# Editing a nanobody against a Corallococcus DUF2379 protein

The target was a DUF2379 domain-containing protein from Corallococcus, or possibly one domain of it: MVEDLEGDWHQLRTLDTRVQQGGTMALDEPLRALLRRAGPSLAMTDSEVEAGLRTPEAAMALLHEMRQRVTEGSRRLGDALHRMYRLRDQGDLDGARQQLRDVLAVEVVPYYRELAEGQLADLD

The starting binder was a 121-residue nanobody: EVQLVESGGGLVQAGGSLRLSCAASGRTSNIRLMGWFRQAPGKERTFVARIRLRSGDTYYADSVKGRFTISRDNAKNTVYLQMNSLKPEDTAIYYCAAGLFPFDDNNFVYWGQGTQVTVSS

Backbone model:
């Protein structure tokens, strides 16, 4: 498992933000290495990553998809945890569990899935 | 689940110093962010300082910059808040908080019960 997600994920956000603001991006070896290195942490297969590396346009789309998985996963799980704790404090354990199950129904990113699974286990 | 326990609060005269500690226990391996908040009587809880546990990157509220320093000890799963040049307006309950997310610097999930800091003039 990737031990320093913050480094790679920070680079993904920085690059995607620059591209979304109209900056240029060369499909050079550092970018290729980053996308290959970060792919598994964001639930992308080697085949999906290599398809994205075929052209600059595909790489920009891959970069943006990776960035979206990072930010949407954080928002999704953070929102669910706040709802779960509120429901638990109210005595509604079934409702609290459902918040985490709803995340697991759509989340693909291993880090966010592992966090959700751990929280769900703590409720059982 | 993660438990956070603060210590080091107390009564101190203006101009003095205190060092707060926050020990994390439980499932600490996924903690990415720790920070301090404070709540003065009759006011909302406000941000004081945070530290990214992997990078060591820190950020401070303007009201405490230059006076407070946040730091960490990975071996003890503990963060510290060194508070120097204390003022009466620093009087508050100080809460430790922890976040789980590699990016989100404002999403704290776990909270301690707080420790009182009282600064007398």
């Amino acid at each position: 498992m990737v031990e320093d997600l913050e480094g790679d994920w920070h680079q993904l956000r920085t690059l995607d933000t620059r591209v979304q603001q109209g900056g240029t991006m060369a499909l050079d070896e550092p970018l290729r290495a980053l996308l290959r290195r970060a792919g598994p942490s964001l639930a992308m297969t080697d085949s999906e990553v290599e398809a994205g590396l075929r052209t600059p346009e595909a790489a920009m789309a891959l970069l943006h998809e990776m960035r979206q998985r990072v930010t949407e996963g954080s928002r999704r799980l953070g929102d669910a945890l706040h709802r779960m704790y509120r429901l638990r404090d109210q005595g509604d354990l079934d409702g609290a569990r459902q918040q985490l199950r709803d995340v697991l129904a759509v989340e693909v990113v291993p880090y966010y899935r592992e966090l959700a699974e751990g929280q769900l286990a703590d409720l059982d | 689940e993660v438990q956070l326990v603060e210590s080091g609060g107390g009564l101190v005269q203006a101009g003095g110093s205190l060092r707060l500690s926050c020990a994390a226990s439980g499932r600490t391996s996924n903690i990415r962010l720790m920070g301090w908040f404070r709540q003065a009587p009759g006011k909302e809880r406000t941000f004081v300082a945070r530290i990214r546990l992997r990078s060591g990157d820190t950020y401070y509220a303007d009201s405490v910059k230059g006076r407070f320093t946040i730091s960490r000890d990975n071996a003890k799963n503990t963060v510290y808040l060194q508070m120097n040049s204390l003022k009466p307006e620093d009087t508050a309950i100080y809460y430790c908080a922890a976040g789980l997310f590699p990016f989100d610097d404002n999403n704290f999930v776990y909270w301690g019960q707080g420790t009182q800091v009282t600064v007398s003039s």

The site lay across several target helices. Binder CDR3 residues 100 to 103 reached a surface lined by target W9, H10, R13, V70, L77, Y111, Y112 and L115. CDR2 met target E6 on one flank, while CDR1 and the binder's N-terminus met target D122 on another. Numbering is sequential along each chain and follows no antibody scheme. All structures and binding effects here came from computation, not experiment.

## Round 1: S29Y/R54S/L100F

Binder S29 had no steady contact, R54 touched target E6 and the E3 backbone, and L100 lay against target L115 with a backbone hydrogen bond to Y111. The model suggested that these edits left affinity lower than before.

Y29 found no partner, S54 hydrogen-bonded to target E6, and F100 added target L81, but binder E1 lost its salt bridge to target R88. This round alone could not apportion the blame.

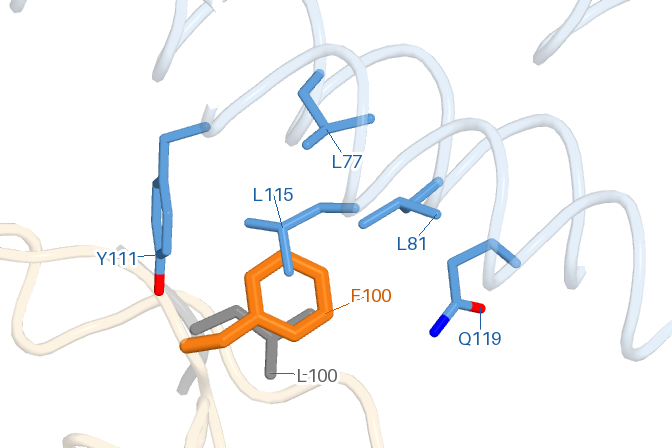
L100F near target L81, Y111 and L115, with the old side chain gray, the new one orange and target residues blue. These views use one predicted model apiece and draw its polar contacts as dashes; the discussion ignores those that don't recur across predictions.

## Round 2: R32D/F103Q/Y110R

Binder R32, in CDR1, hydrogen-bonded to target Y111, and binder Y110 to target Q119. F103 rested against target W9, H10, R13, V70 and T71. With these edits, predicted binding went down sharply.

The variant could not be placed reliably. Reversing a charge near target E6 while removing two aromatic rings may have stripped away too much support.

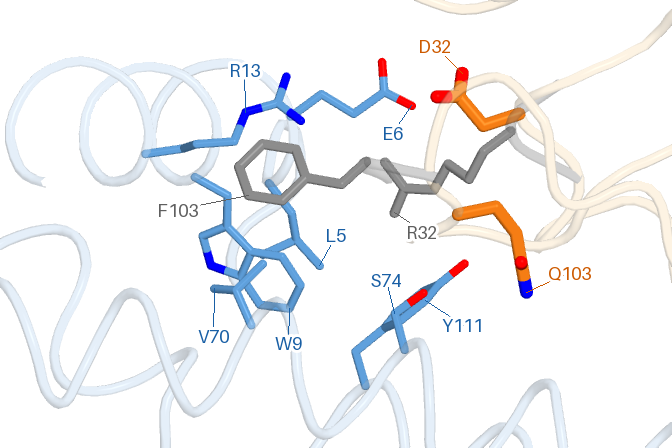
F103Q and R32D laid onto the earlier pose, near target E6, W9, R13 and Y111.

## Round 3: F101D

Binder F101 sat against target S74, L77, G78 and Y112. The computed verdict on F101D was an impaired binder.

Aspartate hydrogen-bonded to target S74 and Y112 but gave up L77 and G78, and binder R52 lost its salt bridge to target E6. The new bonds probably did not repay the cost of putting a charge in a largely nonpolar spot.

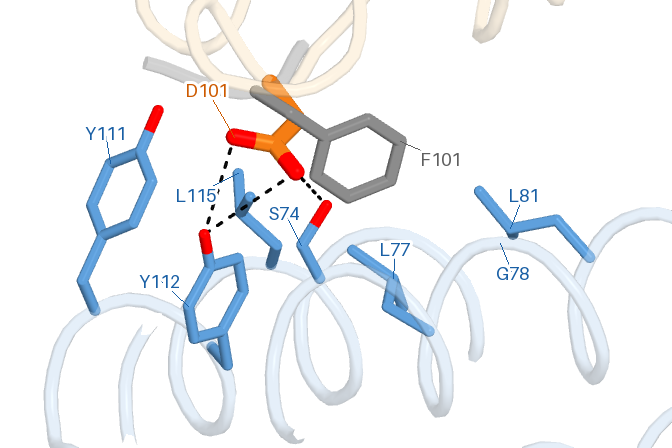
F101D among target S74, L77, G78 and Y112.

## Round 4: R32N/L100A/F101N

Binder R32 and L100 both held target Y111, while L100 and F101 covered target L115 and L77, respectively. After these edits, the binder showed a large predicted loss in affinity relative to the best design so far, still the starting one.

No dependable pose emerged. Shrinking two adjacent hydrophobic side chains was a plausible cause, though R32N may have contributed.

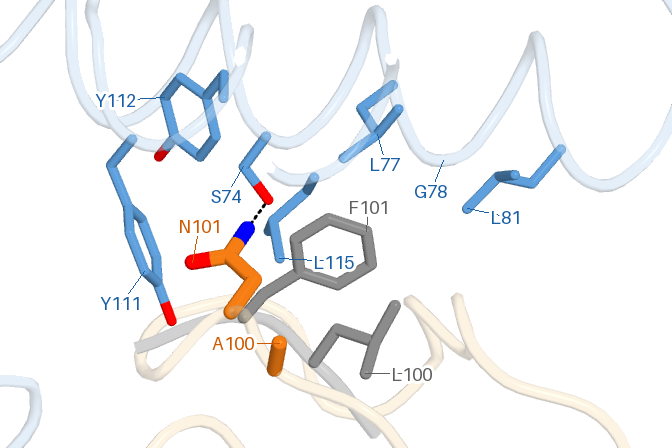
F101N and L100A near target L77, Y111, Y112 and L115.

## Round 5: R54V/P102N/N107L

Binder R54 touched target E3 and E6, P102 nestled against target E6, W9 and Y111, and N107 hydrogen-bonded to target H82. The model put the variant's affinity far lower than before.

Its placement was uncertain. Losing proline may have loosened CDR3, while the other two edits removed side chains able to hydrogen-bond.

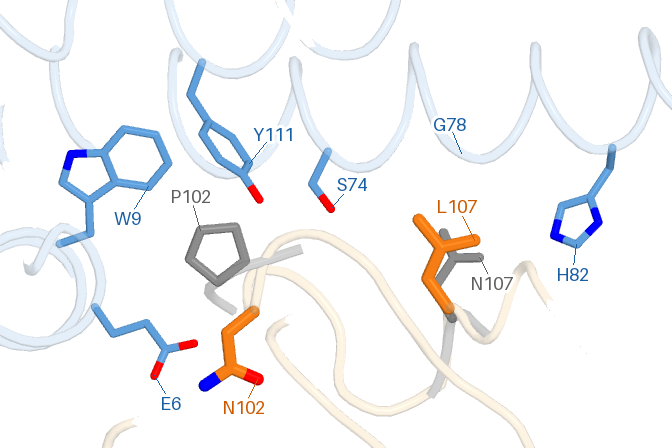
P102N and N107L laid onto the earlier pose, near target W9, H82 and Y111.

## Round 6: F101L

Leucine replaced the binder ring that spanned target S74, L77, G78 and Y112. Predicted binding stayed about where it was.

L101 kept only target L77, but binder F103 gained target E6 and binder N107 bonded to the target G78 backbone. Those adjustments may have offset the smaller side chain. Phenylalanine was retained.

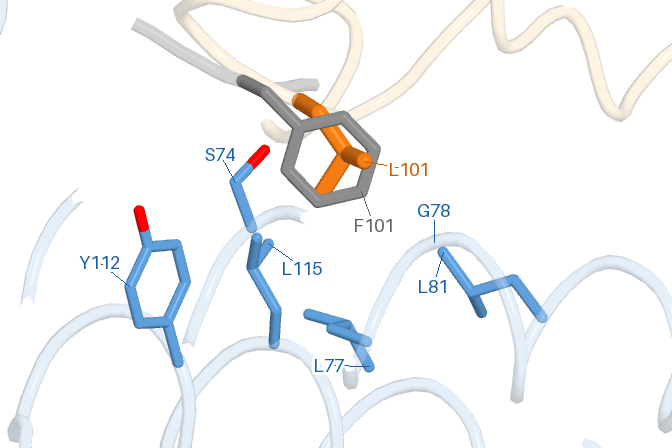
F101L beside target S74, L77, G78 and Y112.

## Round 7: L100F

Binder L100, which touched target L115 and Y111, was now changed alone. The modelled verdict was a weaker binder.

F100 kept both contacts and added target L77 and L81, yet the bridge from binder E1 to target R88 vanished, as in round 1. The larger ring may have nudged the nanobody, gaining local packing at a cost elsewhere.

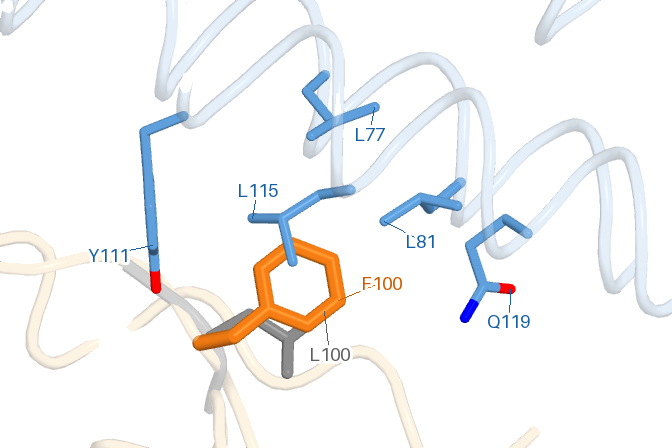
L100F among target L77, L81, Y111 and L115.

## Round 8: R32Y/F101D/F103S

Binder R32 leaned on target Y111, F101 on the surface around target L77, and F103 on that around target W9. After these edits, predicted affinity fell far below that of the best design so far.

There was no trustworthy pose to inspect. F101D had been unfavorable alone, and removing a second CDR3 ring or the arginine probably compounded it.

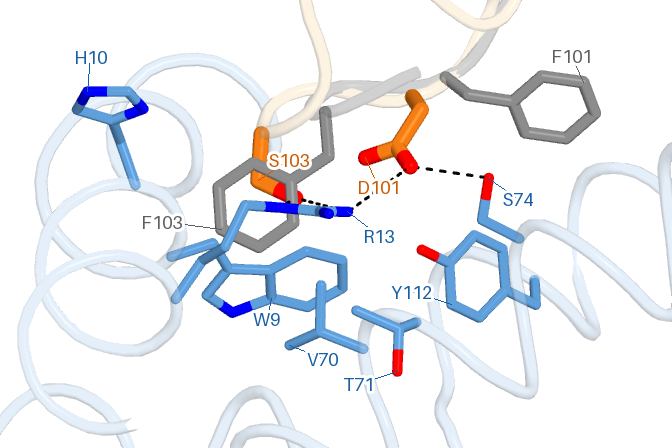
F103S and F101D near target W9, R13, V70 and Y112.

## Round 9: L100I/F101Y/V109P

Binder L100 and F101 covered the patch around target L115 and L77, and binder V109 touched target L81 and Y85. The model suggested that the edits lowered affinity.

The nanobody docked differently. I100 still touched target L115, but Y101 moved over to target E6, W9 and H10, and the P109 backbone bonded to target Q119. The altered loop apparently fitted its original seat less well.

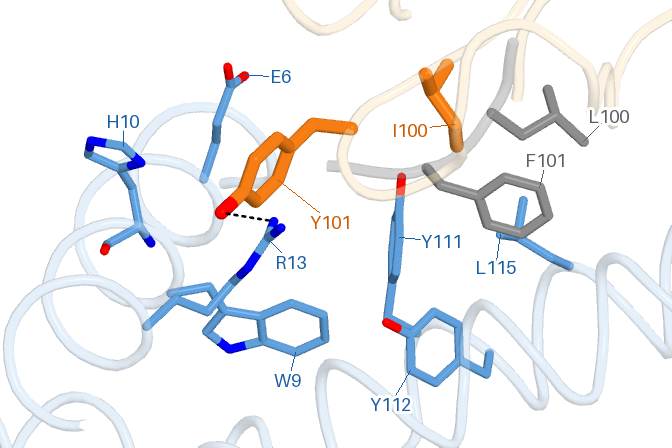
F101Y and L100I with target E6, W9, H10 and L115.

## Round 10: F103W

Binder F103 lay against target W9, H10, R13, V70 and T71. With tryptophan there, predicted binding went up, and the edit was carried forward.

W103 kept target W9 and V70, reached E6, Y111 and Y112, and hydrogen-bonded to Y112 and, through its backbone, R13. A broader ring with a polar NH seemingly suited this mixed surface, even though binder R52 lost its bridge to target E6.

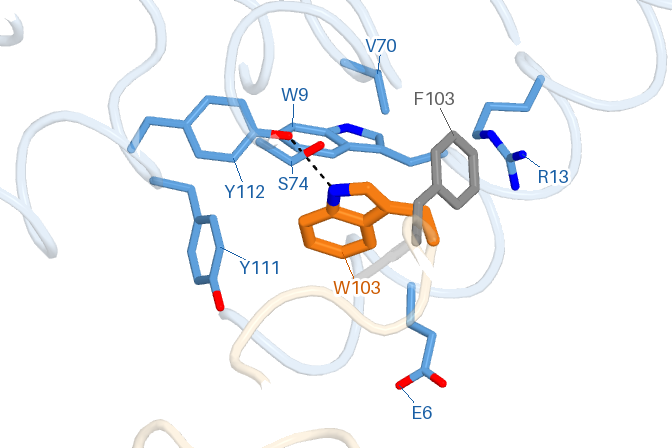
F103W among target W9, R13, V70 and Y112.

## Round 11: R27L/I31L/Y110N

In CDR1, R27 formed a salt bridge with target D122 and I31 had no steady contact. Binder Y110 by now hydrogen-bonded to target Y85 and Q119. The computed verdict was an improved binder, and all three edits were kept.

L27 lay against target Q119 and D122, L31 still had no partner, and N110 bonded to target Y85. Binder N30 and R32 gained contacts with target Y111 and the R52 bridge returned, although binder W103 lost some packing. CDR1 may have settled more comfortably, but no single edit could be credited.

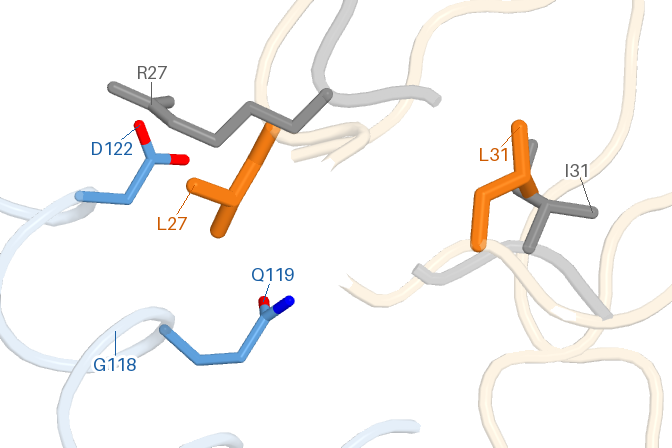
R27L and I31L with target G118, Q119 and D122.

## Round 12: F101Y

Binder F101 now touched target L115 as well as S74, L77, G78 and Y112. After F101Y, the binder showed a large predicted loss in affinity against the best design so far.

The model could not settle on a pose. Tyrosine adds only a hydroxyl, so the pocket probably lacked room or a suitable partner for it.

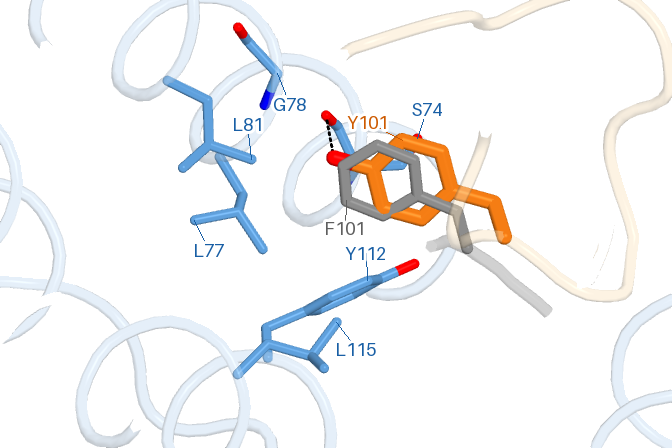
F101Y near target L77, G78, Y112 and L115.

## Round 13: V109F

Binder V109, late in CDR3, sat against target L81 and H82. The model suggested that V109F left affinity far lower than before.

The ring met target L81 and Y85, and binder W103 regained some packing. However, binder E1, L27 and N30 lost contacts with target Y85, Q119 and Y111, respectively. The added bulk may have levered that side of the nanobody away.

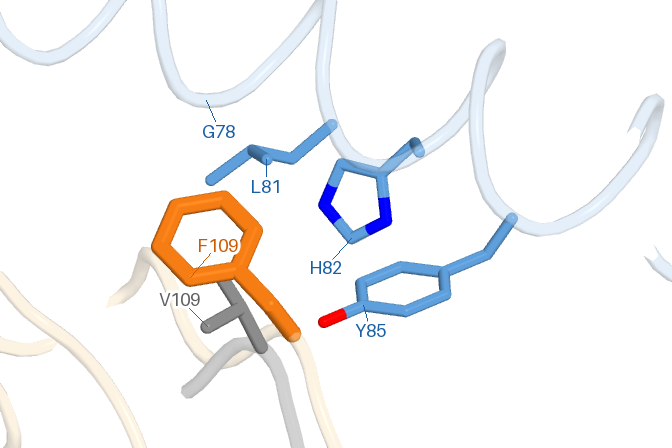
V109F beside target L81, H82 and Y85.

## Round 14: R32D

Binder R32 now formed a salt bridge with target E6 while lying against Y111. With aspartate in its place, predicted binding dropped steeply.

No reliable complex was found. A short acidic side chain would probably repel target E6 and cover less of Y111, which may also help explain round 2.

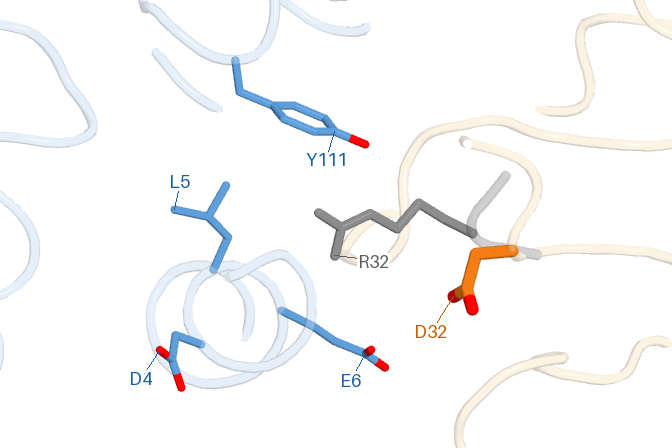
R32D near target D4, E6 and Y111.

## Round 15: P102Q

Binder P102 was tucked against target L5, E6, W9 and Y111. The predicted verdict was a severely impaired binder.

As in round 5, the pose was unresolved. Proline likely supplied both a compact nonpolar surface and a backbone restraint that positioned its neighbors, and glutamine offers neither.

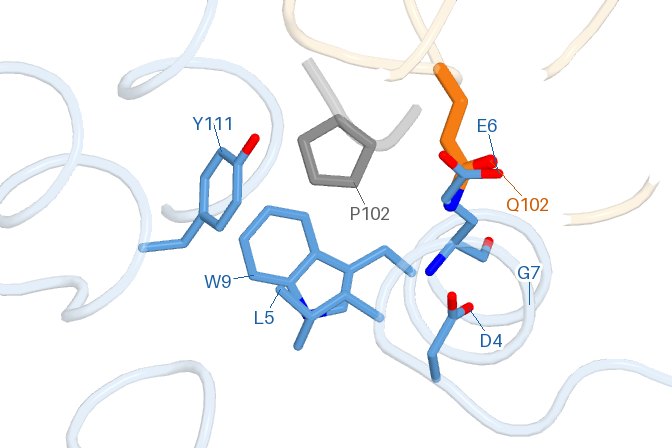
P102Q laid onto the earlier pose, near target L5, E6, W9 and Y111.

## Round 16: W103E

Binder W103 now touched target W9, R13, V70, T71 and S74, with hydrogen bonds to S74, Y112 and the V70 backbone. After W103E, the binder showed a predicted gain in affinity and became the best design so far.

E103 lay along target W9, H10, R13 and V70, hydrogen-bonding to H10 and, through its backbone, R13. Its methylenes apparently preserved enough packing while its carboxylate suited the histidine and nearby arginine, although no salt bridge was seen.

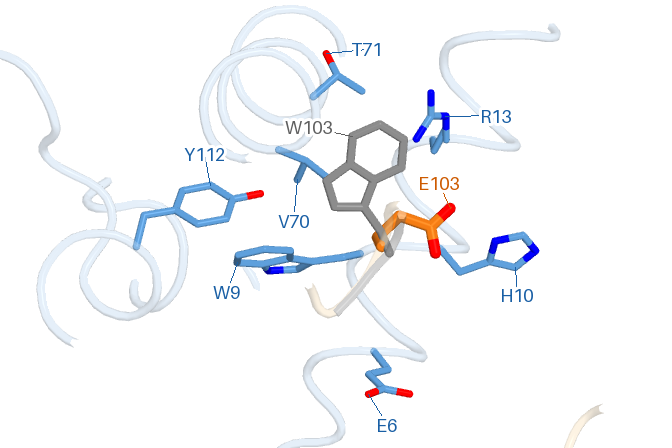
W103E among target W9, H10, R13 and V70.

## Round 17: N30G/E103L/N107G

Binder N30 held target Y111 and L115, E103 bonded to target H10 and R13, and N107 bonded to the target S74 backbone. With these edits, predicted binding went far down.

The pose changed: G30 only grazed target V2 and Y111, L103 moved to target S74 and L77, and G107 made no steady contact. Removing three hydrogen-bonding side chains while adding two flexible glycines probably cost the loops their register.

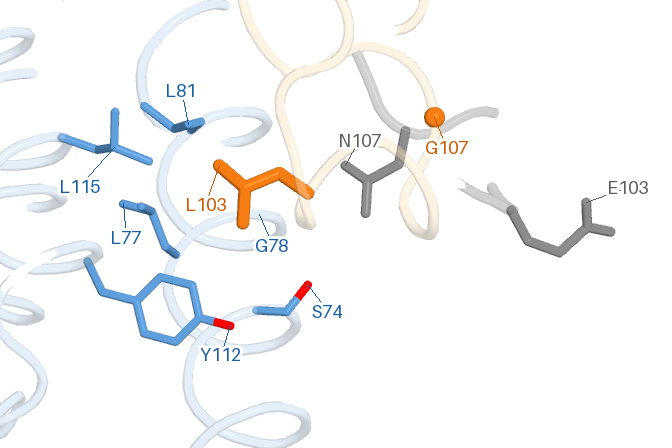
E103L and N107G near target S74 and L77, with the earlier binder laid onto the variant's pose.

## Round 18: F101I

Binder F101 still contacted target S74, L77, G78, Y112 and L115. The model suggested that F101I left affinity much lower than before.

I101 reached only target S74 and L77, and binder R52 lost its bridge to target E6. Since leucine had been tolerated, isoleucine's branching next to the backbone may have been the trouble, though the two were tested in different backgrounds.

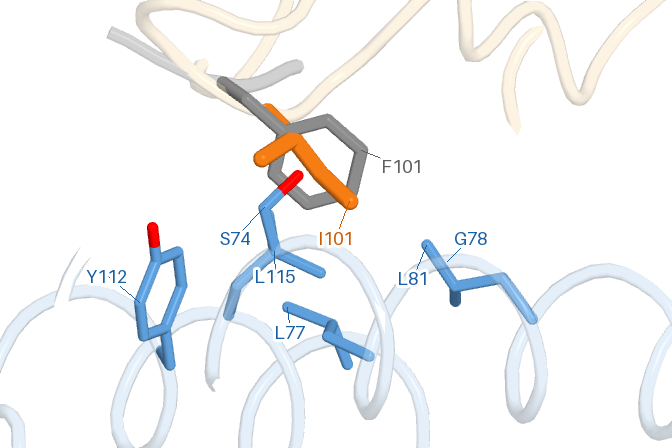
F101I among target S74, L77, Y112 and L115.

## What this target wants from a binder

The best design overall came from round 16 and carried R27L/I31L/F103E/Y110N relative to the start. Its interface was confidently modelled, and its predicted binding was far better than the starting design's.

Final sequence: EVQLVESGGGLVQAGGSLRLSCAASGLTSNLRLMGWFRQAPGKERTFVARIRLRSGDTYYADSVKGRFTISRDNAKNTVYLQMNSLKPEDTAIYYCAAGLFPEDDNNFVNWGQGTQVTVSS

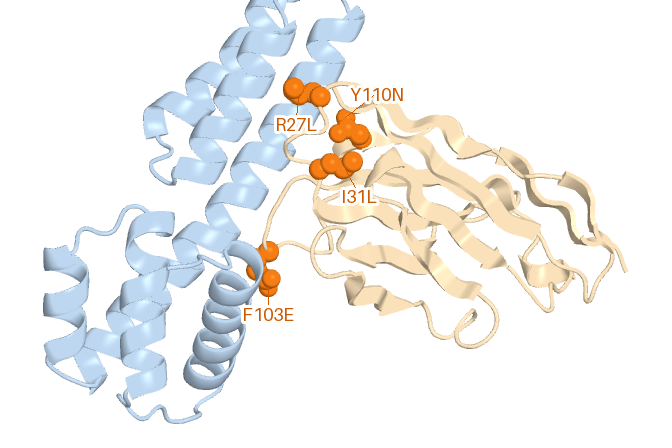
The whole final complex, with the target pale blue, the binder pale orange and side chains that differ from the start as orange spheres.

The predictions favor an interface centered on binder residues 100 to 103: leucine at 100 against target L115, phenylalanine at 101 against target L77 and Y112, and proline at 102 against target W9 and Y111. At 103 they favor a side chain that both packs and hydrogen-bonds, with glutamate beside target H10 and R13 ahead of tryptophan, and tryptophan ahead of phenylalanine.

Around that core, they favor binder R32 facing target E6 and Y111, and a compact valine at 109 against target L81. Binder L27, L31 and N110 were supported only as a set. Binder E1, N30, R52, D104 and N107 supplied polar contacts whose individual worth went untested.

The predictions argue against aspartate at binder position 32, aspartate, tyrosine or isoleucine at 101, and loss of the proline at 102. They also disfavor phenylalanine at 100 or 109, where the ring found local packing but contacts were lost elsewhere.